Client: The target is a DUF1642 domain-containing protein, with this sequence: MSRLKDRLLNYHIQVKKFADDDQMILANDVLSMIEQLQDDLEWYEKPKLTKTEKSFIEALDPSWSYMLRNGKGQLYLARKVDSMYGSNFKYLYLEGITIAKFDFIEAEDESWLVDDLRKLEVEDEDN

The starting minibinder is: SEIKFKPSKKSVDALEEMIEVVKKTSDIKKRKKLFKKGMDAFLDAVKDGKDKEIFLKRLKELV

Predicted complex (target, then binder):
Amino acid sequence: MSRLKDRLLNYHIQVKKFADDDQMILANDVLSMIEQLQDDLEWYEKPKLTKTEKSFIEALDPSWSYMLRNGKGQLYLARKVDSMYGSNFKYLYLEGITIAKFDFIEAEDESWLVDDLRKLEVEDEDN
Amino acid sequence: SEIKFKPSKKSVDALEEMIEVVKKTSDIKKRKKLFKKGMDAFLDAVKDGKDKEIFLKRLKELV
């Protein structure tokens, strides 16, 4: 949160100063501002795990590689199982197994790699 | 040669609006949509009549 907000406030001050002083700004400086804000927005929009979600992910067997919701919003884990006939997926329905919600994983979205979930920050109660 | 823009009140207002979106909007999808809308408004407000096509091409290359 603070990186995006702090940078946006700084850019606002800079652009306002140039505008108030009737001065021109370099196009490359504006491009850099835009690029930095786009990068900060992507970082800022990363979901955070609850403590419950973090605990579930940390205890999870590494063989479960994906987490996803089906079209009905039901939450699953998936692992790839190779055979002579090709690759198949084995699914584990999570209803009743955990109270972890993972609300940021939406129906019909691409599956999440569990390894990427492990990298997410945990929401801090005090901020 | 260096390409320069004269920032306008509209460009300052666009940045201020993006600050308010960050402060007031809690829904991640709505915030992303409104913020990107503000970025587009900021870009449109920062112009000086130079070759806009070159500016947009360089922005595309940064992505």

Consultant: The structures and binding effects are all computed, so treat them as plausible estimates rather than measurements.

Client: The first round puts aspartate in place of the binder's Phe35, which lies in helix 2 against target Leu4, Leu8 and Leu41. What happens?

Consultant: Predicted binding is reduced, so the start remains the incumbent, our best design so far. The variant cannot be placed reliably, but burying a charge among leucines is probably costly.

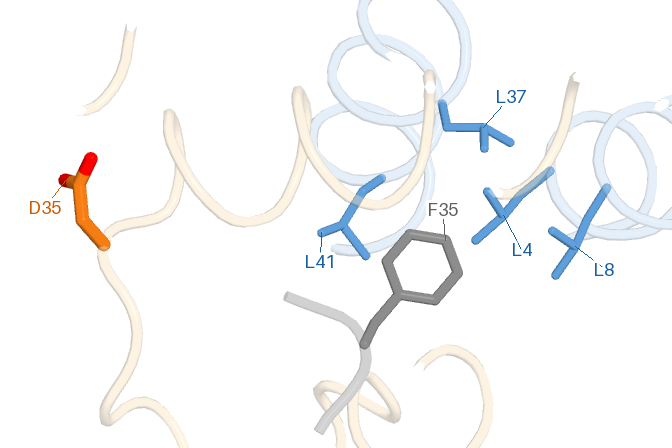
Aspartate (orange) in place of Phe35 (gray), overlaid on the earlier pose, with target Leu4, Leu8, Leu37 and Leu41 (blue). In every panel, a dashed line is a polar contact in that particular model; the text counts only contacts that most of the models share.

Client: Next come leucine in place of Pro7, a loop residue touching target Phe18, Ala19 and Ile25, and glutamate in place of Lys23, in helix 1 against target Lys5.

Consultant: Predicted binding is greatly improved, and both carry forward. Leu7 meets target Val15 and Ile25, Glu23 forms a salt bridge with target Lys5, and binder Glu16 gains a hydrogen bond to target His12. Turning repulsion into attraction plausibly helps, though this round cannot separate the replacements.

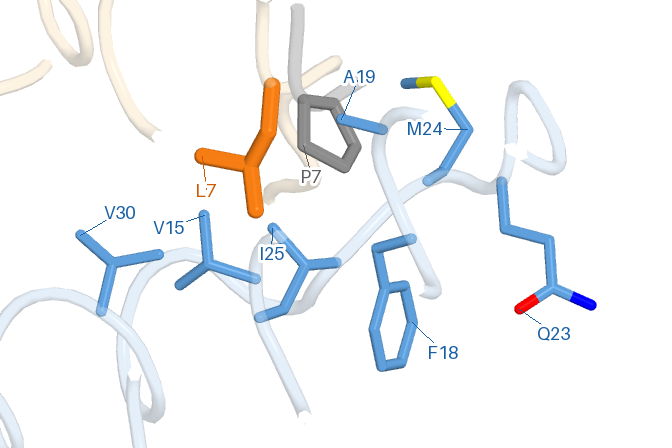
Leucine in place of Pro7, near target Val15, Phe18, Ala19 and Ile25.

Client: What about isoleucine in place of Arg31? That helix 2 arginine rests on target Tyr44 and pairs with target Glu45.

Consultant: It reduces predicted binding and is dropped. Ile31 touches target Met1 instead, and binder Phe35 loses target Leu4 and Leu8, suggesting that the helix sits less snugly.

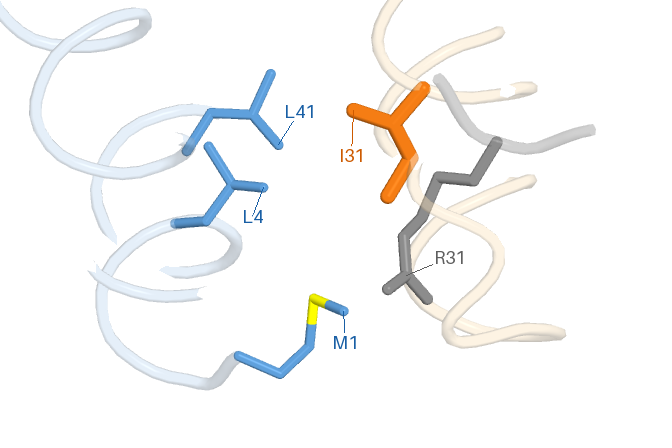
Isoleucine in place of Arg31, old binder overlaid, with target Met1, Leu4 and Leu41.

Client: And alanine in place of Val12, with glutamine in place of Leu62? The helix 1 valine touches target Val15 and Lys16, and the helix 3 leucine touches target Leu31.

Consultant: Predicted binding is essentially unchanged, so the incumbent stays. Ala12 keeps only target Lys16, and Gln62 has no lasting contact. New packing by binder Leu15 and Val22 may compensate.

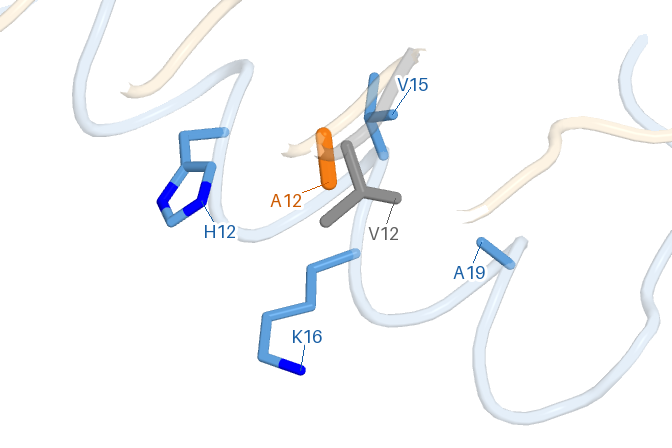
Alanine in place of Val12, near target His12, Val15, Lys16 and Ala19.

Client: Binder Gly38, in helix 2, makes no consistent target contact. How does leucine in place of Gly38 fare?

Consultant: Predicted binding is improved, making this the incumbent. Leu38 only grazes target Leu37, while binder Met18 and Arg31 reach target Leu41. Leucine favors helices more than glycine does, so the benefit may come from a steadier binder.

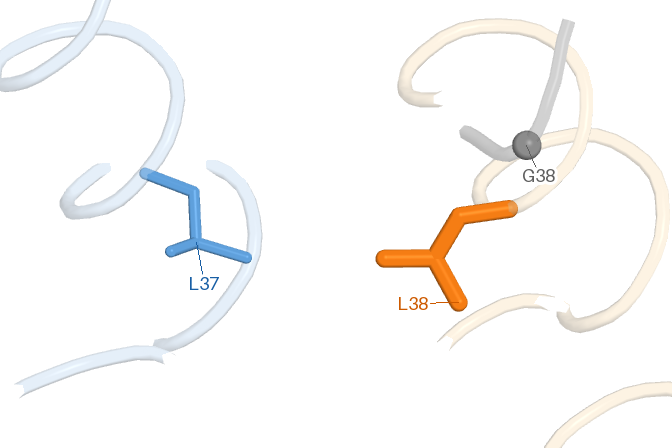
Leucine in place of Gly38, old binder overlaid, beside target Leu37.

Client: Now take lysine in place of Glu16 and glutamate in place of Arg58. Glu16, in helix 1, hydrogen-bonds to target His12; Arg58, in helix 3, hydrogen-bonds to target Asn28 and touches target Leu31.

Consultant: Together they greatly reduce predicted binding, and neither is kept. Lys16 merely brushes the histidine, while Glu58 retains only the leucine contact. Either lost hydrogen bond could matter.

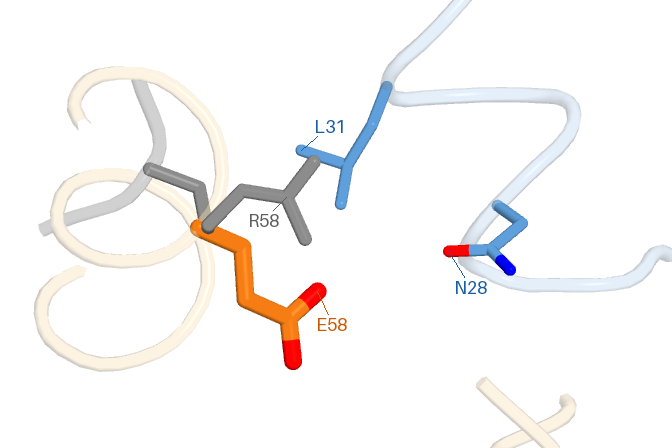
Glutamate in place of Arg58, with target Asn28 and Leu31.

Client: What does glutamate in place of Arg58 do alone, starting from those same contacts with target Asn28 and Leu31?

Consultant: Predicted binding is again greatly reduced, and the incumbent holds. No dependable arrangement emerges, but a shorter, negative side chain probably cannot supply arginine's hydrogen bond. Since this replacement suffices for a large loss, the effect of binder Lys16 remains unknown.

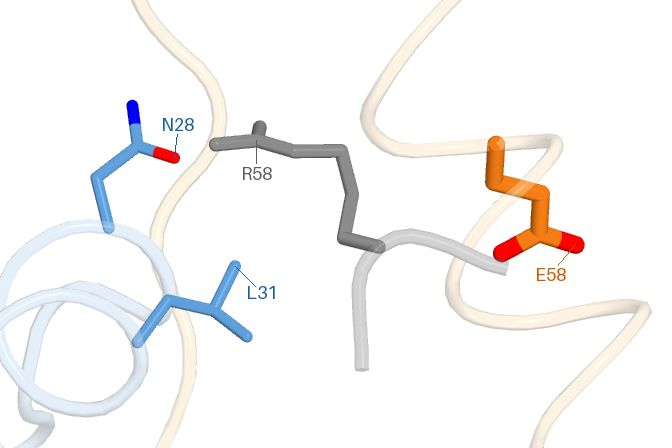
Glutamate in place of Arg58, overlaid on the earlier pose, with target Asn28 and Leu31.

Client: How about methionine in place of Leu15, where helix 1 meets target Tyr11, His12 and Val15?

Consultant: Predicted binding is sharply reduced, so leucine stays. Methionine touches the same residues, so the local contacts don't explain the drop. Leucine's branched, less flexible shape may fit better.

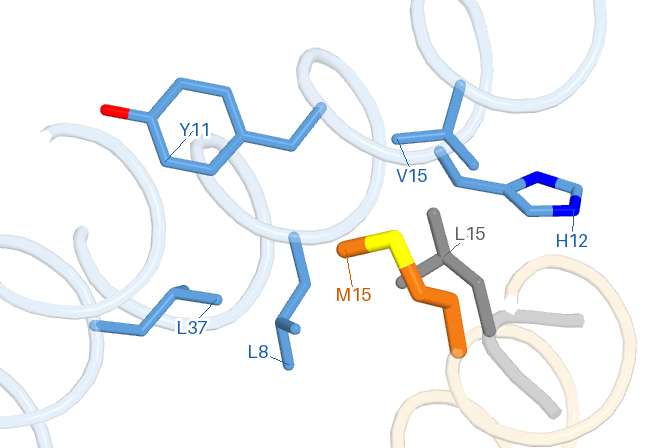
Methionine in place of Leu15, among target Leu8, Tyr11, His12 and Val15.

Client: And methionine in place of Phe42, which sits in helix 2 against target Val30 and Ile34?

Consultant: That greatly reduces predicted binding and is discarded. The variant's position on the target is uncertain, but this hydrophobic patch may need a broad, rigid ring.

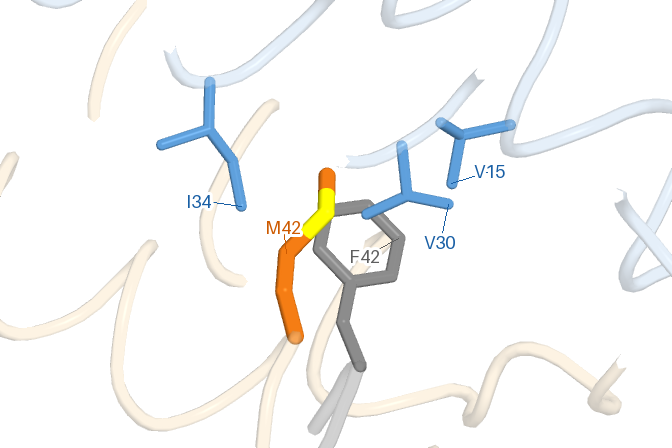
Methionine in place of Phe42, with target Val15, Val30 and Ile34.

Client: The next round has proline in place of Leu7, whose loop position currently contacts target Val15 and Ile25.

Consultant: Predicted binding is improved, and proline rejoins the incumbent. It keeps those contacts and adds target Phe18 and Ala19, perhaps by holding the loop in a suitable bend. This suggests that binder Glu23 drove the earlier paired gain.

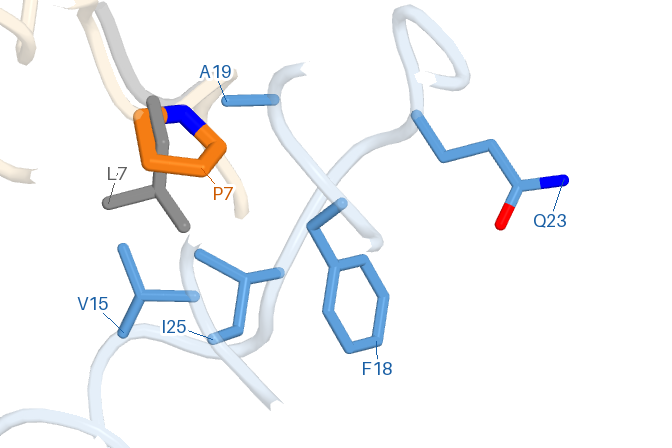
Proline in place of Leu7, near target Val15, Phe18, Ala19 and Ile25.

Client: What of tryptophan in place of Phe42, which now touches target Val15, Val30 and Ile34?

Consultant: With tryptophan, predicted binding is reduced, so phenylalanine remains. Trp42 loses target Val15, and binder Leu59 loses target Ile34. Taken with the methionine result, this suggests that both size and shape matter here.

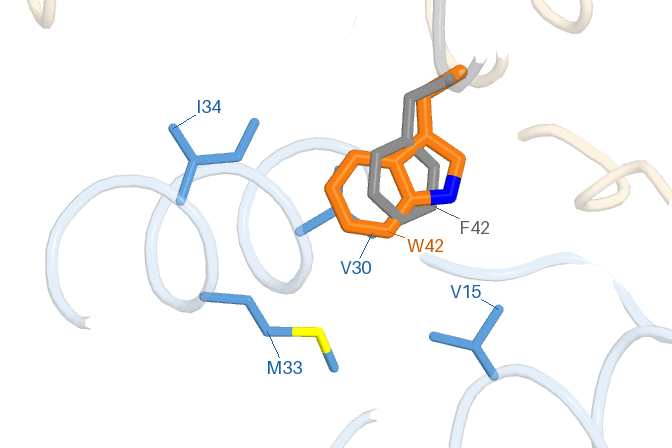
Tryptophan in place of Phe42, old binder overlaid, with target Val15, Val30, Met33 and Ile34.

Client: Binder Arg31 now lies against target Leu4 and Leu41. What happens with leucine in place of Arg31?

Consultant: Predicted binding is improved, and the replacement is kept. Leu31 nestles against target Leu41 and Tyr44, a surface likely to suit a nonpolar side chain. Isoleucine's loss shows that hydrophobicity alone is insufficient: its branching near the backbone may suit the helix less, although it also enters a different incumbent.

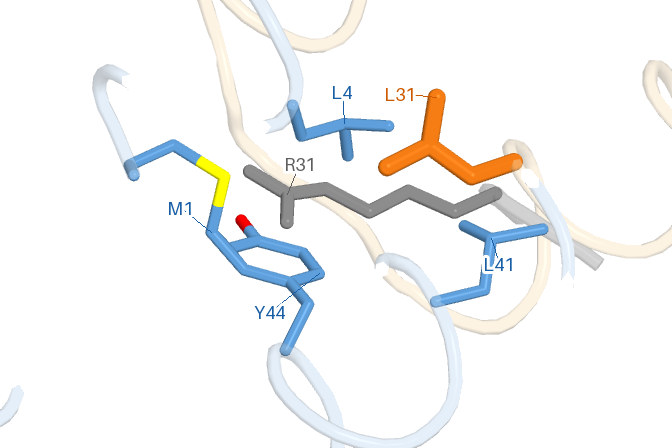
Leucine in place of Arg31, with target Met1, Leu4, Leu41 and Tyr44.

Client: Consider isoleucine in place of Phe5 with phenylalanine in place of Met39. Phe5, in the opening loop, shares a backbone hydrogen bond with target Ile25 and packs against target Ile25, Ala27 and Val30. Met39, in helix 2, touches target Ile34.

Consultant: The pair reduces predicted binding and is set aside. Ile5 keeps the backbone bond but loses its packing against target Ile25. Phe39 still meets target Ile34, which binder Phe42 no longer reaches. Either a gap or crowding could be responsible.

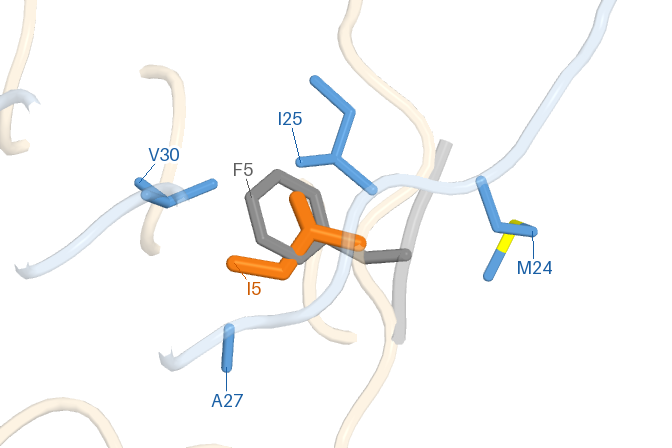
Isoleucine in place of Phe5, near target Met24, Ile25, Ala27 and Val30.

Client: And arginine in place of Lys32, the helix 2 residue salt-bridged to target Glu45?

Consultant: Predicted binding is reduced, so lysine stays. Arg32 keeps the bridge, hydrogen-bonds to target Gln38 and touches target Leu41. Those added contacts leave the loss unexplained.

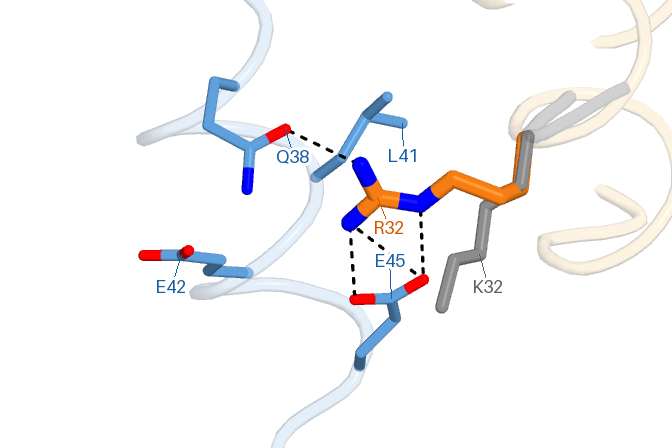
Arginine in place of Lys32, with target Gln38, Leu41, Glu42 and Glu45.

Client: What about histidine in place of Asp27, in the loop before helix 2, with no regular target partner?

Consultant: This reduces predicted binding, and the incumbent stands. His27 only skims target Tyr44. Aspartate often stabilizes the start of a helix, so the cost may lie within the binder.

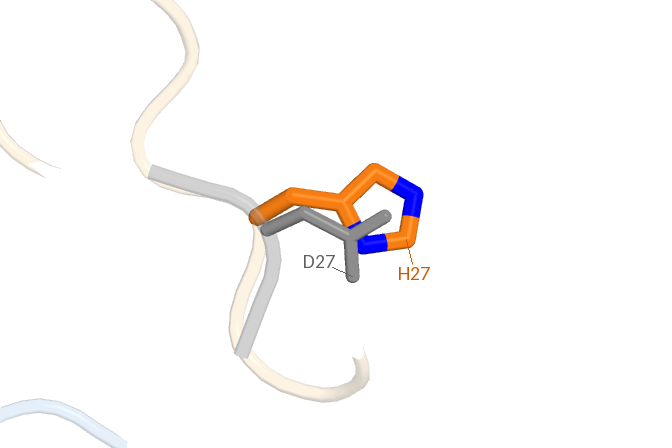
Histidine in place of Asp27, with no target residue near enough to draw.

Client: Then comes asparagine in place of Lys57, a helix 3 residue without persistent target contact.

Consultant: Predicted binding is about unchanged, and the replacement is not adopted. Asn57 also finds no steady partner, which probably explains the indifference.

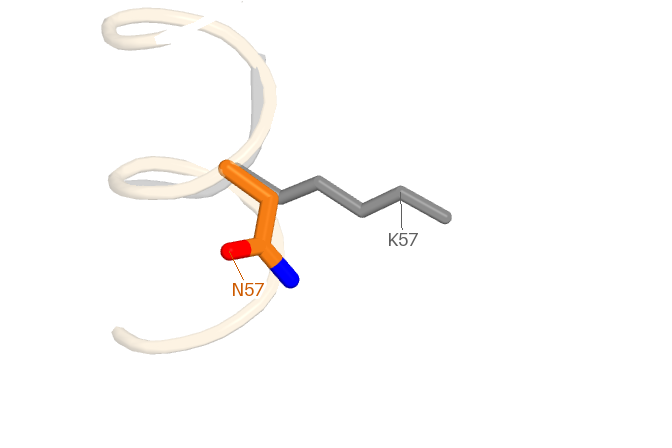
Asparagine in place of Lys57, with no target residue close enough to show.

Client: How does glycine in place of Ser26 do? That loop serine touches and hydrogen-bonds to target Tyr44.

Consultant: It leaves predicted binding roughly unchanged, so serine stays. Gly26 gives up both interactions, suggesting that they contribute little overall.

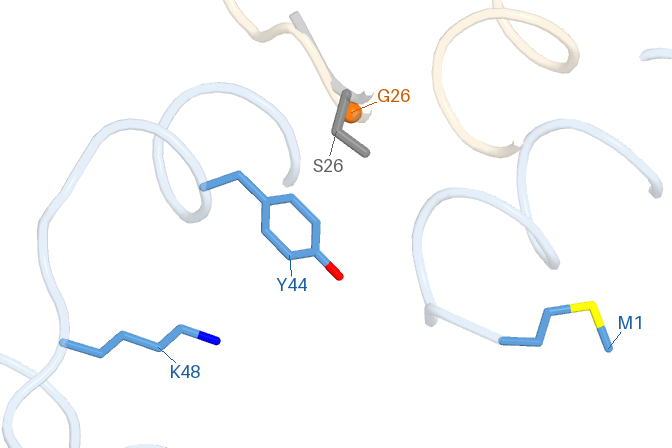
Glycine in place of Ser26, near target Met1, Tyr44 and Lys48.

Client: Take proline in place of Lys32, the partner of target Glu45, together with leucine in place of Phe55, which reaches target Ala27, Val30 and Leu31 from helix 3.

Consultant: Predicted binding is largely unchanged, and the incumbent remains. Pro32 loses the salt bridge, Leu55 keeps only target Leu31, and binder Glu23 loses its bridge too. Proline usually strains helices, though less so near their start. The contacts don't account for this tolerance.

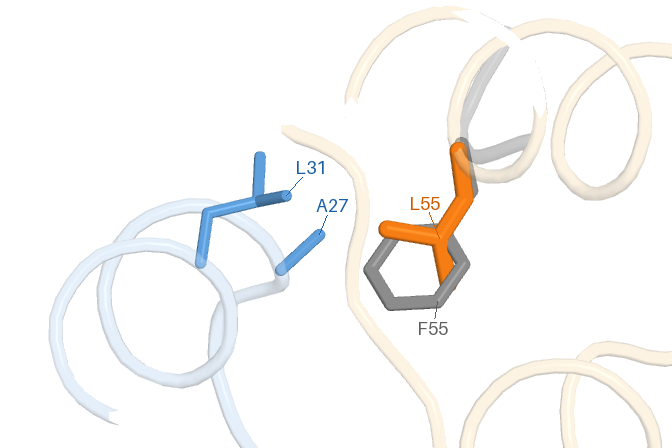
Leucine in place of Phe55, old binder overlaid, with target Ala27 and Leu31.

Client: What about tyrosine in place of Pro7 with phenylalanine in place of Arg58? The proline touches target Val15, Phe18, Ala19 and Ile25; the arginine engages target Asn28 and Leu31.

Consultant: Predicted binding is reduced, and neither carries forward. Tyr7 adds target Val30, while Phe58 keeps target Leu31 but loses the hydrogen bond. That loss or a less constrained loop would each fit the earlier rounds.

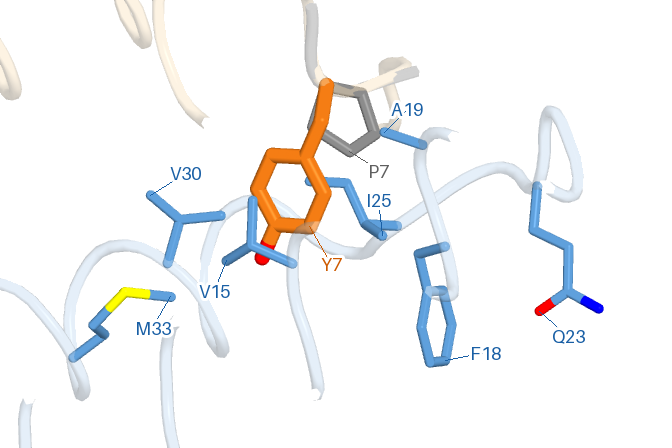
Tyrosine in place of Pro7, among target Val15, Phe18, Ala19, Ile25 and Val30.

Client: Which design is best overall?

Consultant: The incumbent, with glutamate in place of Lys23, leucine in place of Arg31 and leucine in place of Gly38. Its predicted binding is greatly improved over the start, and its interface is modelled with confidence.

Its sequence is: SEIKFKPSKKSVDALEEMIEVVEKTSDIKKLKKLFKKLMDAFLDAVKDGKDKEIFLKRLKELV

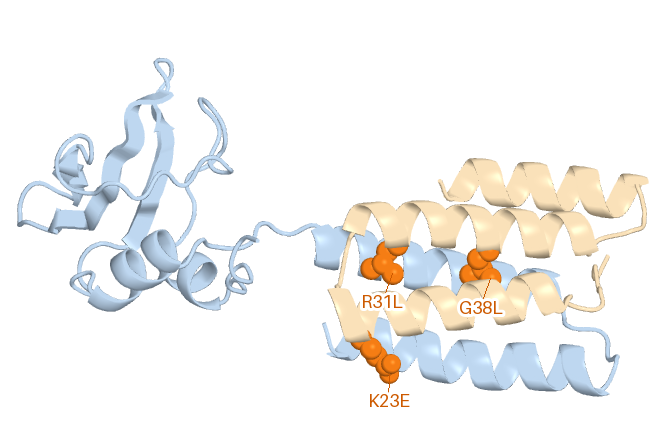
The whole final complex, with the target pale blue, the binder pale orange and side chains that differ from the start as orange spheres.

Client: So what does this target want from a binder?

Consultant: The predictions favor closely fitted hydrophobic side chains along the target's helices. Binder Leu15 covers target Tyr11, His12 and Val15; binder Phe42 covers target Val15, Val30 and Ile34; and binder Phe35 and Leu31 gather around target Leu41. Binder Leu38 probably supports helix 2. The opening loop pairs its backbone with target Ile25 and Ala27, and does best with proline at position 7.

Among polar positions, they favor binder Glu23 opposite target Lys5 and binder Arg58 beside target Asn28, along with keeping binder Asp27. Binder positions 26 and 57 appear tolerant, as do 12, 55 and 62 within the pairs tried.

In the binder, they disfavor negative charge at 35 or 58, methionine at 15 or 42, tryptophan at 42, isoleucine at 31 and arginine at 32. Shape and charge matching appear to count for more than simply adding contacts.